# Shaping a nanobody against an ABM domain protein

The target is an ABM domain-containing protein from an unclassified Curtobacterium, and the sequence used here may be a single domain of it. The site lies mainly on two helical stretches, where hydrophobic side chains sit among polar and acidic ones.

Target sequence: MTELIVVVATLRPKQGSAEALSALVEQYVPVGQQDEGNLRYALHEAGEGILVMLEQWRDQQALEAHGANPAFTEFSTAAKDLLDGPLEVKVLRPRPLGDTAKGAL

The binder is a nanobody of 117 residues, with binding loops CDR1, CDR2 and CDR3.

Starting sequence: QVQLQESGGGLVQAGGSLRLSCAASGSVLSLSSNGWYRQAPGKQRELVAVIFGGGTYYADSVKGRFTISRDNAKNTVYLQMDSLRPEDTAVYYCNALSIKGSTKLYWGQGTQVTVSS

Folding the sequences together gives this model.
Amino acid sequence: MTELIVVVATLRPKQGSAEALSALVEQYVPVGQQDEGNLRYALHEAGEGILVMLEQWRDQQALEAHGANPAFTEFSTAAKDLLDGPLEVKVLRPRPLGDTAKGAL
Amino acid sequence: QVQLQESGGGLVQAGGSLRLSCAASGSVLSLSSNGWYRQAPGKQRELVAVIFGGGTYYADSVKGRFTISRDNAKNTVYLQMDSLRPEDTAVYYCNALSIKGSTKLYWGQGTQVTVSS
Repeated sequence: MTELIVVVATLRPKQGSAEALSALVEQYVPVGQQDEGNLRYALHEAGEGILVMLEQWRDQQALEAHGANPAFTEFSTAAKDLLDGPLEVKVLRPRPLGDTAKGAL
Repeated sequence: QVQLQESGGGLVQAGGSLRLSCAASGSVLSLSSNGWYRQAPGKQRELVAVIFGGGTYYADSVKGRFTISRDNAKNTVYLQMDSLRPEDTAVYYCNALSIKGSTKLYWGQGTQVTVSS
């Protein structure tokens, strides 16, 4: 059964690493957006150098293939040295309510 | 310490080709990603192409005409630029992110590309 998958990923830089993290993400995001089944891959700033990715994937298989892509593996390895703690990932299933334009992605 | 040096720029007629090189040097070098950017006079710097773990990205304005590649043995990233247009005139910069030890973004000094009509 095919379900849209929403991901919220939060990247918290180590002290002194915000510029390097931002540069790494700037270069990776356009590459990651090309993964098959990616519907949205949008970078956001949350202040203090914290970055948040809002993602939409066609299905679970597309998300799993993304995680196995060598480009993502290289990104995640490089990011590990820049992050304060782990990459915070929440994998979400939409629960549409109300107006379709406002309540569903 | 990593140093990046661009080369291969110059003056070329519209429709021509150039190959830019970005050679990295230093005592410890482990590059995870490389990008080519360009900046025309009076404009903001724009991302042109990226190579990242074998994946690539190209700006719409250069897709199909430019090709990024990397030779890890030579610590060199290339930008093959074909079917050049006057709009491609800019200073081209490469960058790289070192992930070993200290995290740092490195930029080259830039190479001028001028495409005459």

Numbering runs sequentially along each chain and follows no antibody scheme. Each step alters the working design, meaning the best design so far. All structures and outcomes are model predictions, and none has been tested experimentally.

At the outset, binder Phe52 lies between the helices, against target Leu24, Gln27, Tyr28, Glu74 and Phe75. Binder Ser33 and Asn95 hydrogen-bond to target Gln27, while CDR3 extends across target Ala23, Leu24, Ala78, Asp81 and Leu82.

## The middle of the helical face

In step 1, the binder bearing Phe52→His + Asn95→Thr is predicted to perform like the working design. The smaller, more polar histidine in CDR2 gives up packing on target Leu24, Gln27 and Glu74. It keeps target Tyr28 and Phe75, reaches Ala71, and hydrogen-bonds to the backbone of Ala71 and Phe75. In CDR3, threonine preserves the bond to target Gln27. New polar contacts may offset lost packing, and neither change is kept.

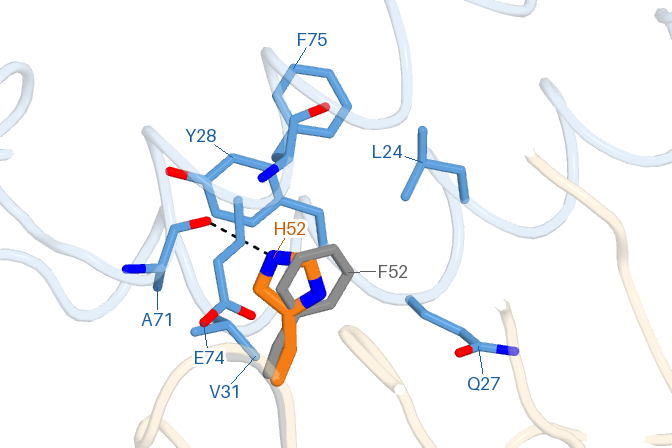
Phe52→His, with the old side chain in gray, the new one in orange, and target residues including Tyr28, Ala71 and Phe75 in blue. Each close-up shows one of several predicted models, with close polar atoms joined by dashes; the description keeps to bonds found in a majority of the models.

In step 2, the predicted effect of Ser32→Gln + Gly35→Tyr is much weaker binding. Beforehand, these CDR1 residues rest against target Glu74 and graze target Gln27, respectively. The variant cannot be placed reliably on the target, so there are no new contacts to interpret. Crowding by either larger side chain is plausible, and the pair is discarded.

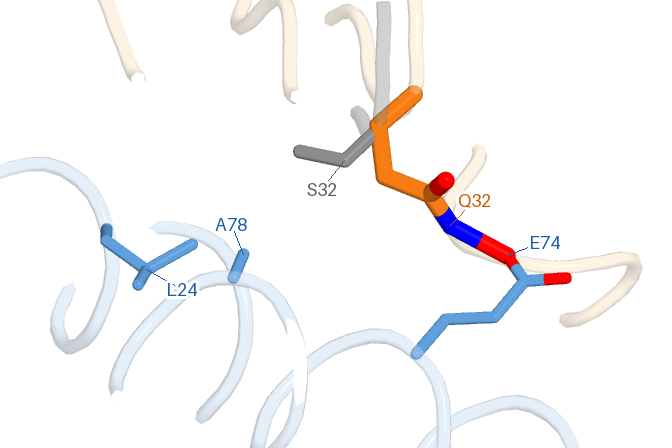
Ser32→Gln beside target Leu24, Glu74 and Ala78.

## The CDR2 edge

Step 3 is Gly55→Arg, and the predicted outcome is a gain of affinity. Glycine only brushes target Val31, whereas arginine packs against it and forms a salt bridge with target Asp35. Arginine seems suited to this edge because its hydrocarbon stem can cover the valine while its positive tip reaches the acid. The change enters the working design.

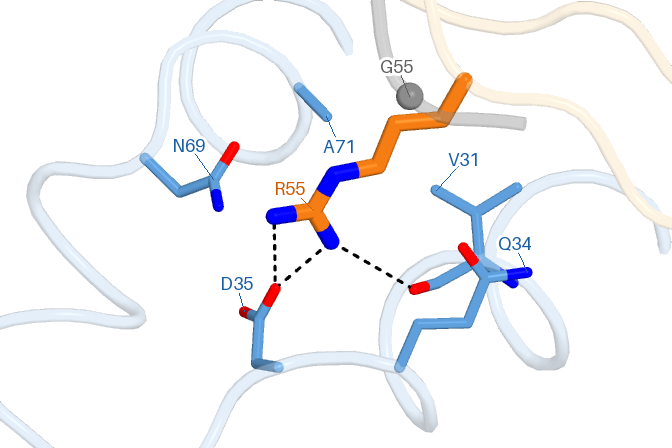
Gly55→Arg with target Val31, Gln34, Asp35 and Asn69.

## Around target Gln27

Step 4, Asn34→Gly in CDR1, is computed to be neutral for binding. Both residues make only glancing contact with target Gln27. Elsewhere, binder Leu97 gains target Ala20, but binder Ser33 loses its bond to target Gln27, and binder Ile99 and Thr103 lose contacts with target Ala78. The asparagine appears dispensable, though with nothing gained it stays.

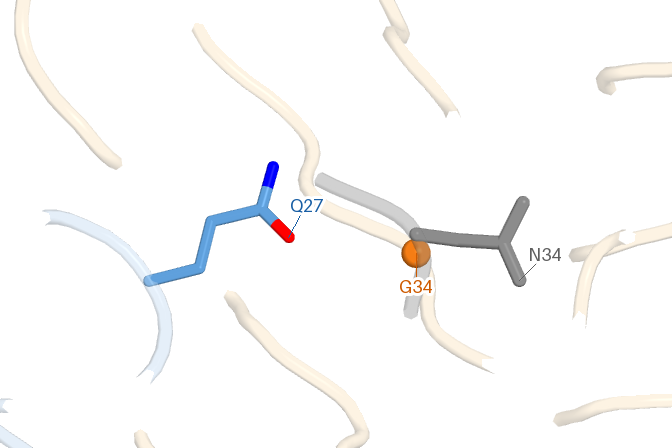
Asn34→Gly next to target Gln27.

In step 5, adding Val50→His to the binder is expected to make binding far weaker. Valine in CDR2 sits against target Gln27, and with histidine the model finds no dependable arrangement of the complex. A larger, polar ring probably fits this space poorly. Valine is retained.

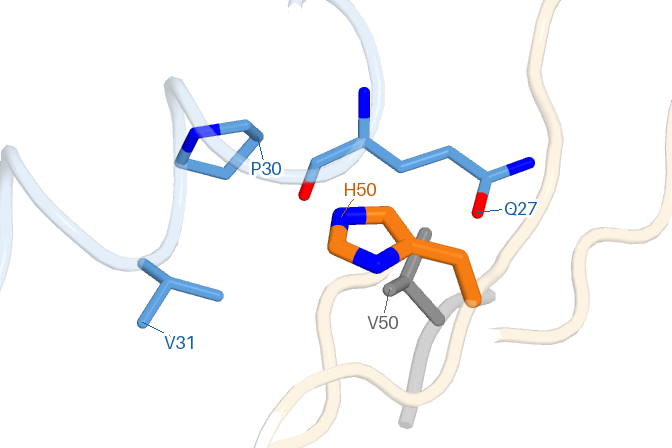
Val50→His facing target Gln27, Pro30 and Val31.

## CDR3 and the neighboring loops

Step 6 examines Ser102→Lys, and the predicted result is parity with the working design. Lysine could in principle pair with target Asp81, but like serine it only skims that residue. A nearby opposite charge does not guarantee a salt bridge, and the change is dropped.

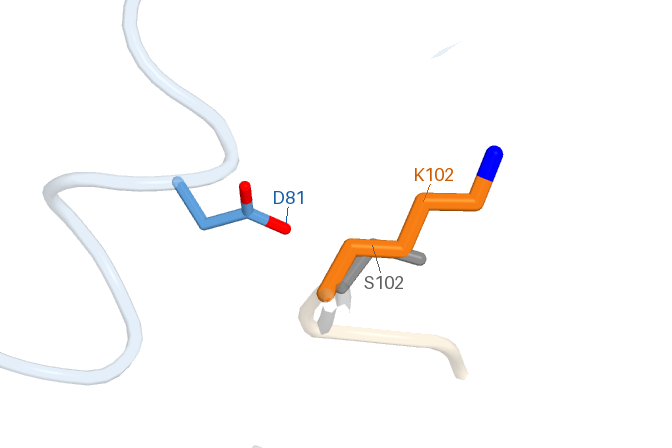
Ser102→Lys near target Asp81.

In step 7, the binder bearing Ile99→Phe is predicted to outperform the working design. Isoleucine contacts target Ala78, while phenylalanine also reaches Leu24 and Glu74, spanning both helices. Binder Leu97 and Thr103 gain packing on target Ala23 and Ala78, respectively, although binder Phe52 loses its packing on target Glu74, as does binder Thr103 on target Asp81. The broad nonpolar ring probably fills the space between the helices better, and it is carried forward.

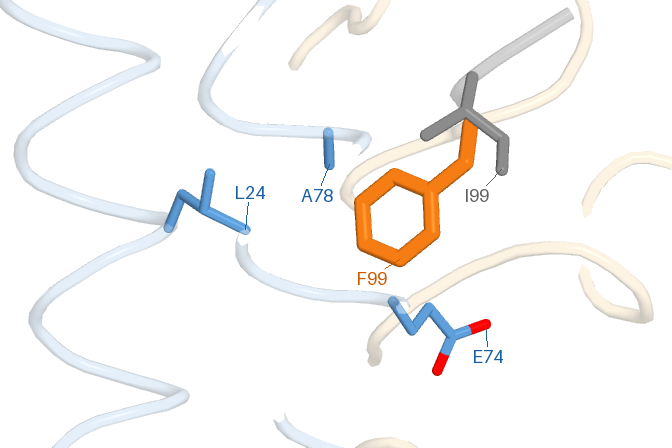
Ile99→Phe with target Leu24, Glu74 and Ala78.

In step 8, the predicted effect of Gly53→Arg + Leu97→Tyr is weaker binding. Binder Gly53 by now hardly meets target Glu74, whereas arginine forms a salt bridge with it and lies against target Pro70 and Ala71. Tyrosine keeps leucine's contacts with target Ala23 and Leu24 and bonds to the backbone of Ala20 and Leu24. However, binder Phe52, Phe99 and Leu105 lose packing on target Gln27, Leu24 and Ala23, respectively. Disturbing these neighbors may cost more than the new bonds supply, and neither change is adopted.

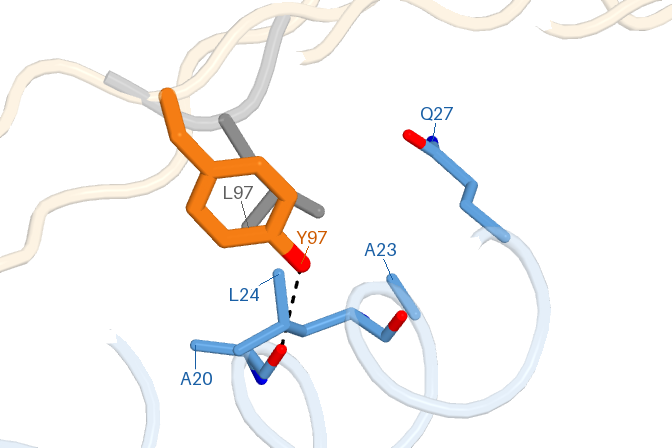
Leu97→Tyr among target Ala20, Ala23, Leu24 and Gln27.

Step 9 is Ser33→Tyr + Phe99→Tyr, and the predicted outcome is a large loss of affinity. Binder residue 33 gives up its hydrogen bond to target Gln27 and covers target Leu24, Glu74 and Ala78, the patch previously held by binder Phe99. The new Tyr99 retains only target Ala78, and binder Leu97 and Thr103 also lose packing. The rings seem to compete for one surface, although their separate effects are unknown. Both are rejected.

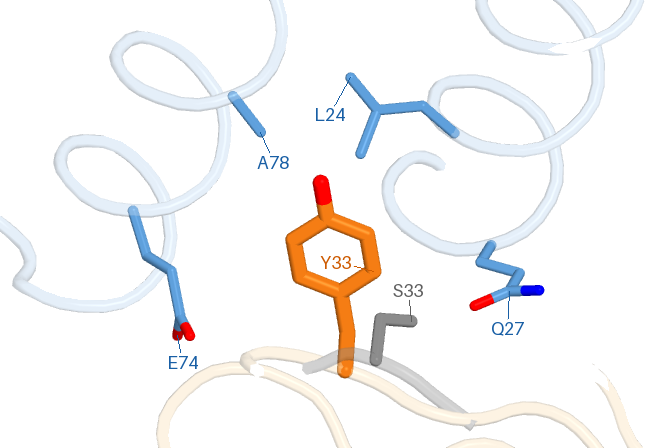
Ser33→Tyr with target Leu24, Gln27, Glu74 and Ala78.

For step 10, Thr103→Val, the computed verdict is neutral for binding. Valine resembles threonine in shape but lacks the hydroxyl, so the bond to the backbone of target Ala78 disappears. It keeps the packing on target Ala78 and Leu82 and the backbone bond to Asp81, and adds packing on Asp81. Binder Arg55 also gains a bond to the backbone of target Val31. Shape may matter more here than the hydroxyl. Threonine stays.

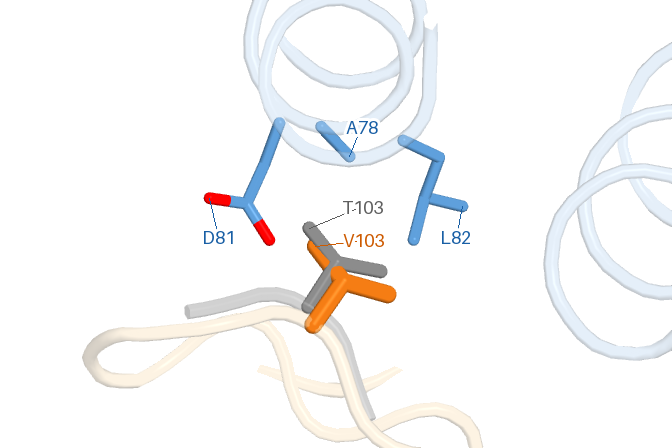
Thr103→Val against target Ala78, Asp81 and Leu82.

## CDR2 and its surroundings

In step 11, adding Gly53→Tyr is expected to leave binding about the same. Where glycine scarcely reaches target Glu74, tyrosine lies across Pro70, Ala71 and Glu74. Binder Phe52 meanwhile trades target Gln27 for Glu74. There appears to be room for a ring but no net benefit, so glycine remains.

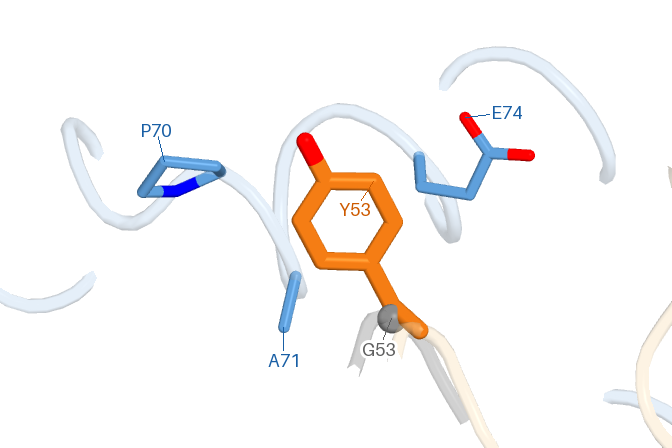
Gly53→Tyr beside target Pro70, Ala71 and Glu74.

Step 12 examines Asn34→Gln + Tyr57→Trp, and modelled binding is on a par with the working design. Binder residue 34 still only grazes target Gln27, and tryptophan rests on target Pro30 as tyrosine does. Binder Leu97 and Thr103 lose packing on target Ala23 and Ala78, respectively. The larger side chains find no new partners, and neither is kept.

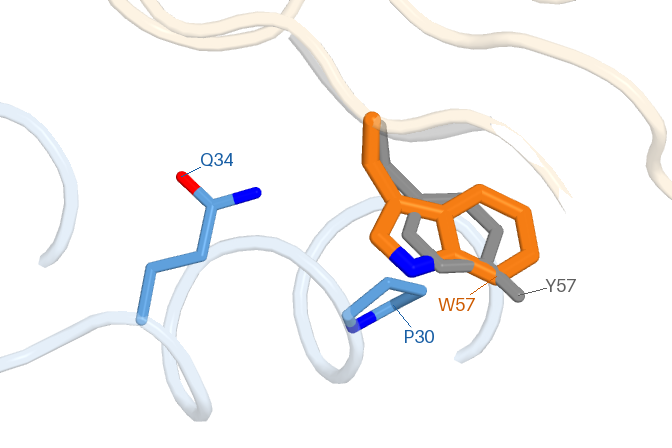
Tyr57→Trp near target Pro30 and Gln34.

In step 13, the binder bearing Phe52→Val is predicted to underperform the working design. Phenylalanine contacts target Leu24, Gln27, Tyr28 and Phe75, while valine loses them all and merely brushes Val31. Hydrophobicity alone seems insufficient, since the side chain must also reach between the helices. Phenylalanine stays.

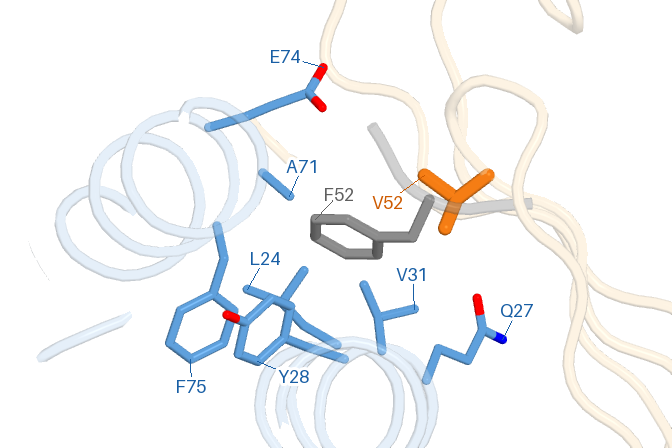
Phe52→Val with target Leu24, Gln27, Tyr28, Val31 and Phe75.

In step 14, the predicted effect of Phe52→Tyr + Thr103→Tyr is far weaker binding. Binder Tyr52 keeps the old ring's partners, adds target Val31, Ala71 and Glu74, and bonds to the backbone of Leu24. Binder Tyr103 lies against target Asp81 and Leu82 but loses threonine's hydrogen bonds and its packing on target Ala78.

Other contacts appear, including a salt bridge from binder Arg70 to target Glu74. Yet binder Ser33 loses its bond to target Gln27, and binder Leu97 and Phe99 come away from target Ala23 and Leu24. The added bulk may shift the whole interface, but neither change can be blamed alone. The pair is discarded.

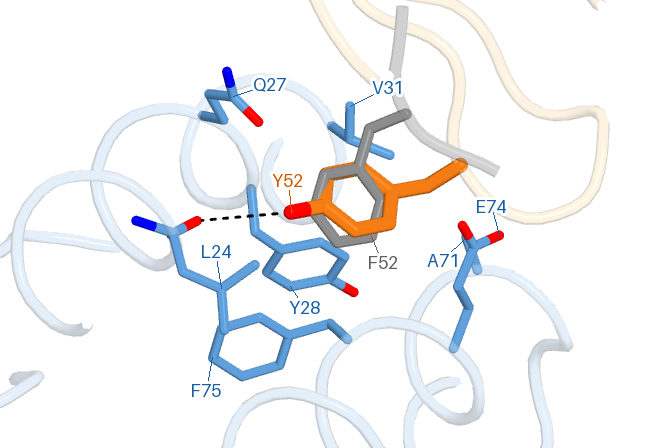
Phe52→Tyr among target Leu24, Tyr28, Val31, Ala71, Glu74 and Phe75.

Step 15 is Tyr57→Ile, with essentially no change in affinity predicted. Isoleucine keeps target Pro30 and adds Val31 and Gln34, and binder Phe52 also reaches target Val31. Binder Thr56, however, loses its backbone bond to target Gln34. These effects may cancel, and the change is not taken up.

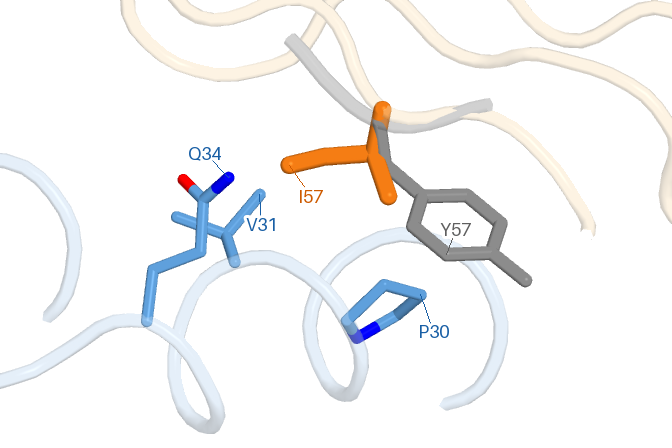
Tyr57→Ile against target Pro30, Val31 and Gln34.

Step 16, Val50→Gln, is computed to be strongly destabilizing for binding. Glutamine still contacts target Gln27 and even bonds to its backbone. But the salt bridge from binder Arg55 to target Asp35 is lost, as is the bond from binder Thr56 to target Gln34. Together with the histidine result, this suggests that larger polar residues here keep CDR2 from seating well. Valine remains.

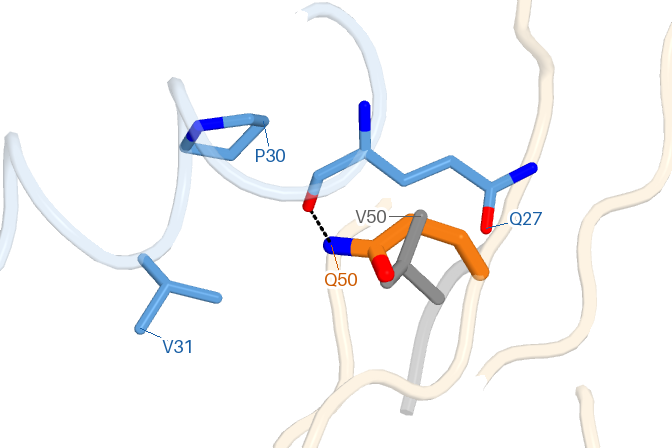
Val50→Gln facing target Gln27, Pro30 and Val31.

## The rim and CDR1

In step 17, adding Tyr57→Ala + Ser102→Gly is expected to make binding tighter. Alanine in CDR2 maintains tyrosine's contact with target Pro30, and glycine in CDR3, like serine, only skims target Asp81. The contacts do not explain the gain. Reduced bulk or a more easily bent loop might contribute, but neither change is tested alone. Both enter the working design.

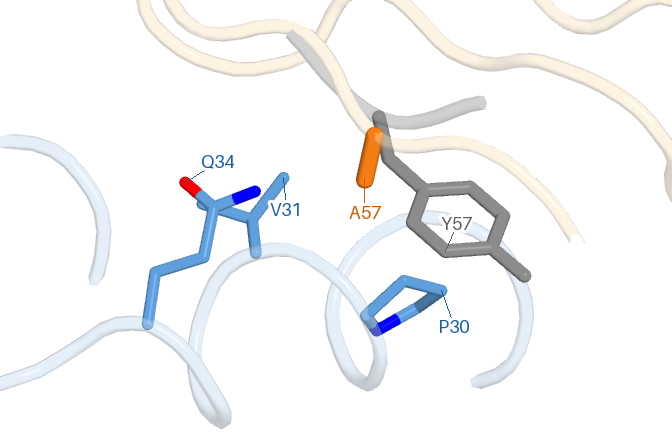
Tyr57→Ala with target Pro30, Val31 and Gln34.

Step 18 examines Ser32→Asn, and the predicted result is parity with the working design. Serine now has no consistent target contact, while asparagine hydrogen-bonds to target Glu74. In exchange, binder Leu97 loses target Ala23 and binder Thr103 loses its backbone bond to target Asp81. The trade appears even, so serine stays.

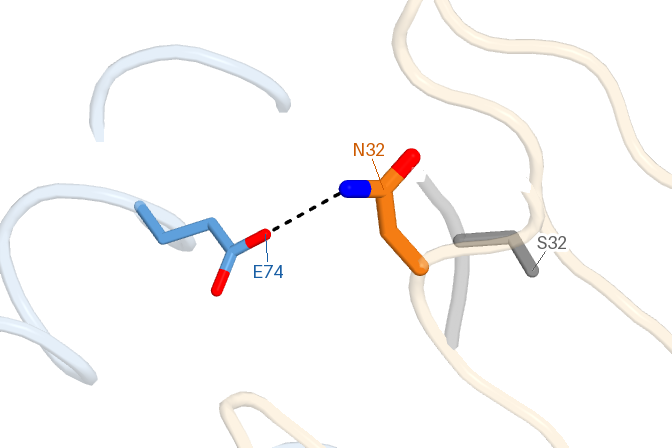
Ser32→Asn next to target Glu74.

In step 19, the binder bearing Asn34→Leu is predicted to perform like the working design. Leucine has as little contact with target Gln27 as asparagine does, although binder framework residue Tyr37 gains packing there. Along with the glycine and glutamine variants, this suggests a tolerant position. The change is not kept.

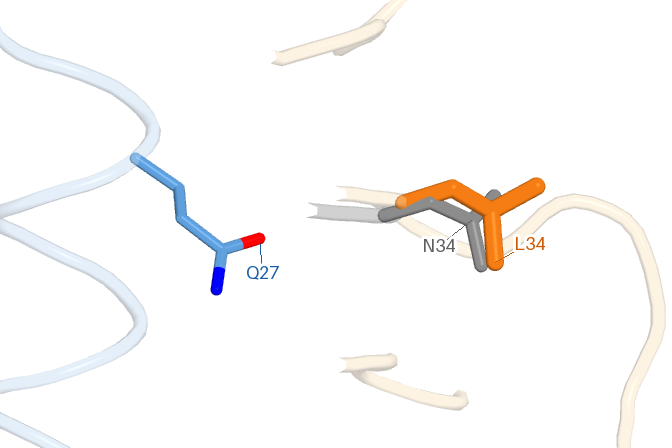
Asn34→Leu beside target Gln27.

## The whole interface

The best design is the one from step 17, carrying Gly55→Arg + Tyr57→Ala + Ile99→Phe + Ser102→Gly. It is predicted to bind far better than the starting design, and its interface is modelled with confidence.

Final sequence: QVQLQESGGGLVQAGGSLRLSCAASGSVLSLSSNGWYRQAPGKQRELVAVIFGGRTAYADSVKGRFTISRDNAKNTVYLQMDSLRPEDTAVYYCNALSFKGGTKLYWGQGTQVTVSS

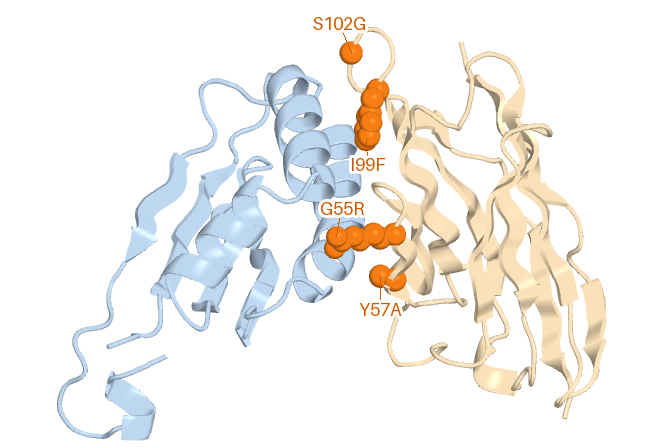
The final complex, with the target in pale blue, the binder in pale orange, and side chains that differ from the start as orange spheres.

The predictions favor nonpolar aromatic rings between the target's helices. Binder Phe52 covers target Leu24, Gln27, Tyr28 and Phe75, while binder Phe99 covers target Leu24, Glu74 and Ala78. Binder Leu97 and Leu105 extend the packing around target Ala23, and a compact threonine or valine at binder position 103 suits target Ala78, Asp81 and Leu82.

Polar contacts frame this core. Target Gln27 hydrogen-bonds with binder Ser33, Tyr37 and Asn95, and rests against binder Val50, where the small hydrophobic residue is favored over both replacements. At the edge, the predictions favor arginine at binder position 55, which meets target Val31, Asp35 and, in the final model, Asn69. Small residues at binder positions 57 and 102 are favored as a pair.

The predictions argue against larger polar residues at binder position 50, against shrinking binder Phe52 to valine, and against paired bulky changes that displace established packing. On this target, a new hydrogen bond or salt bridge has to be weighed against the contacts its neighbors lose.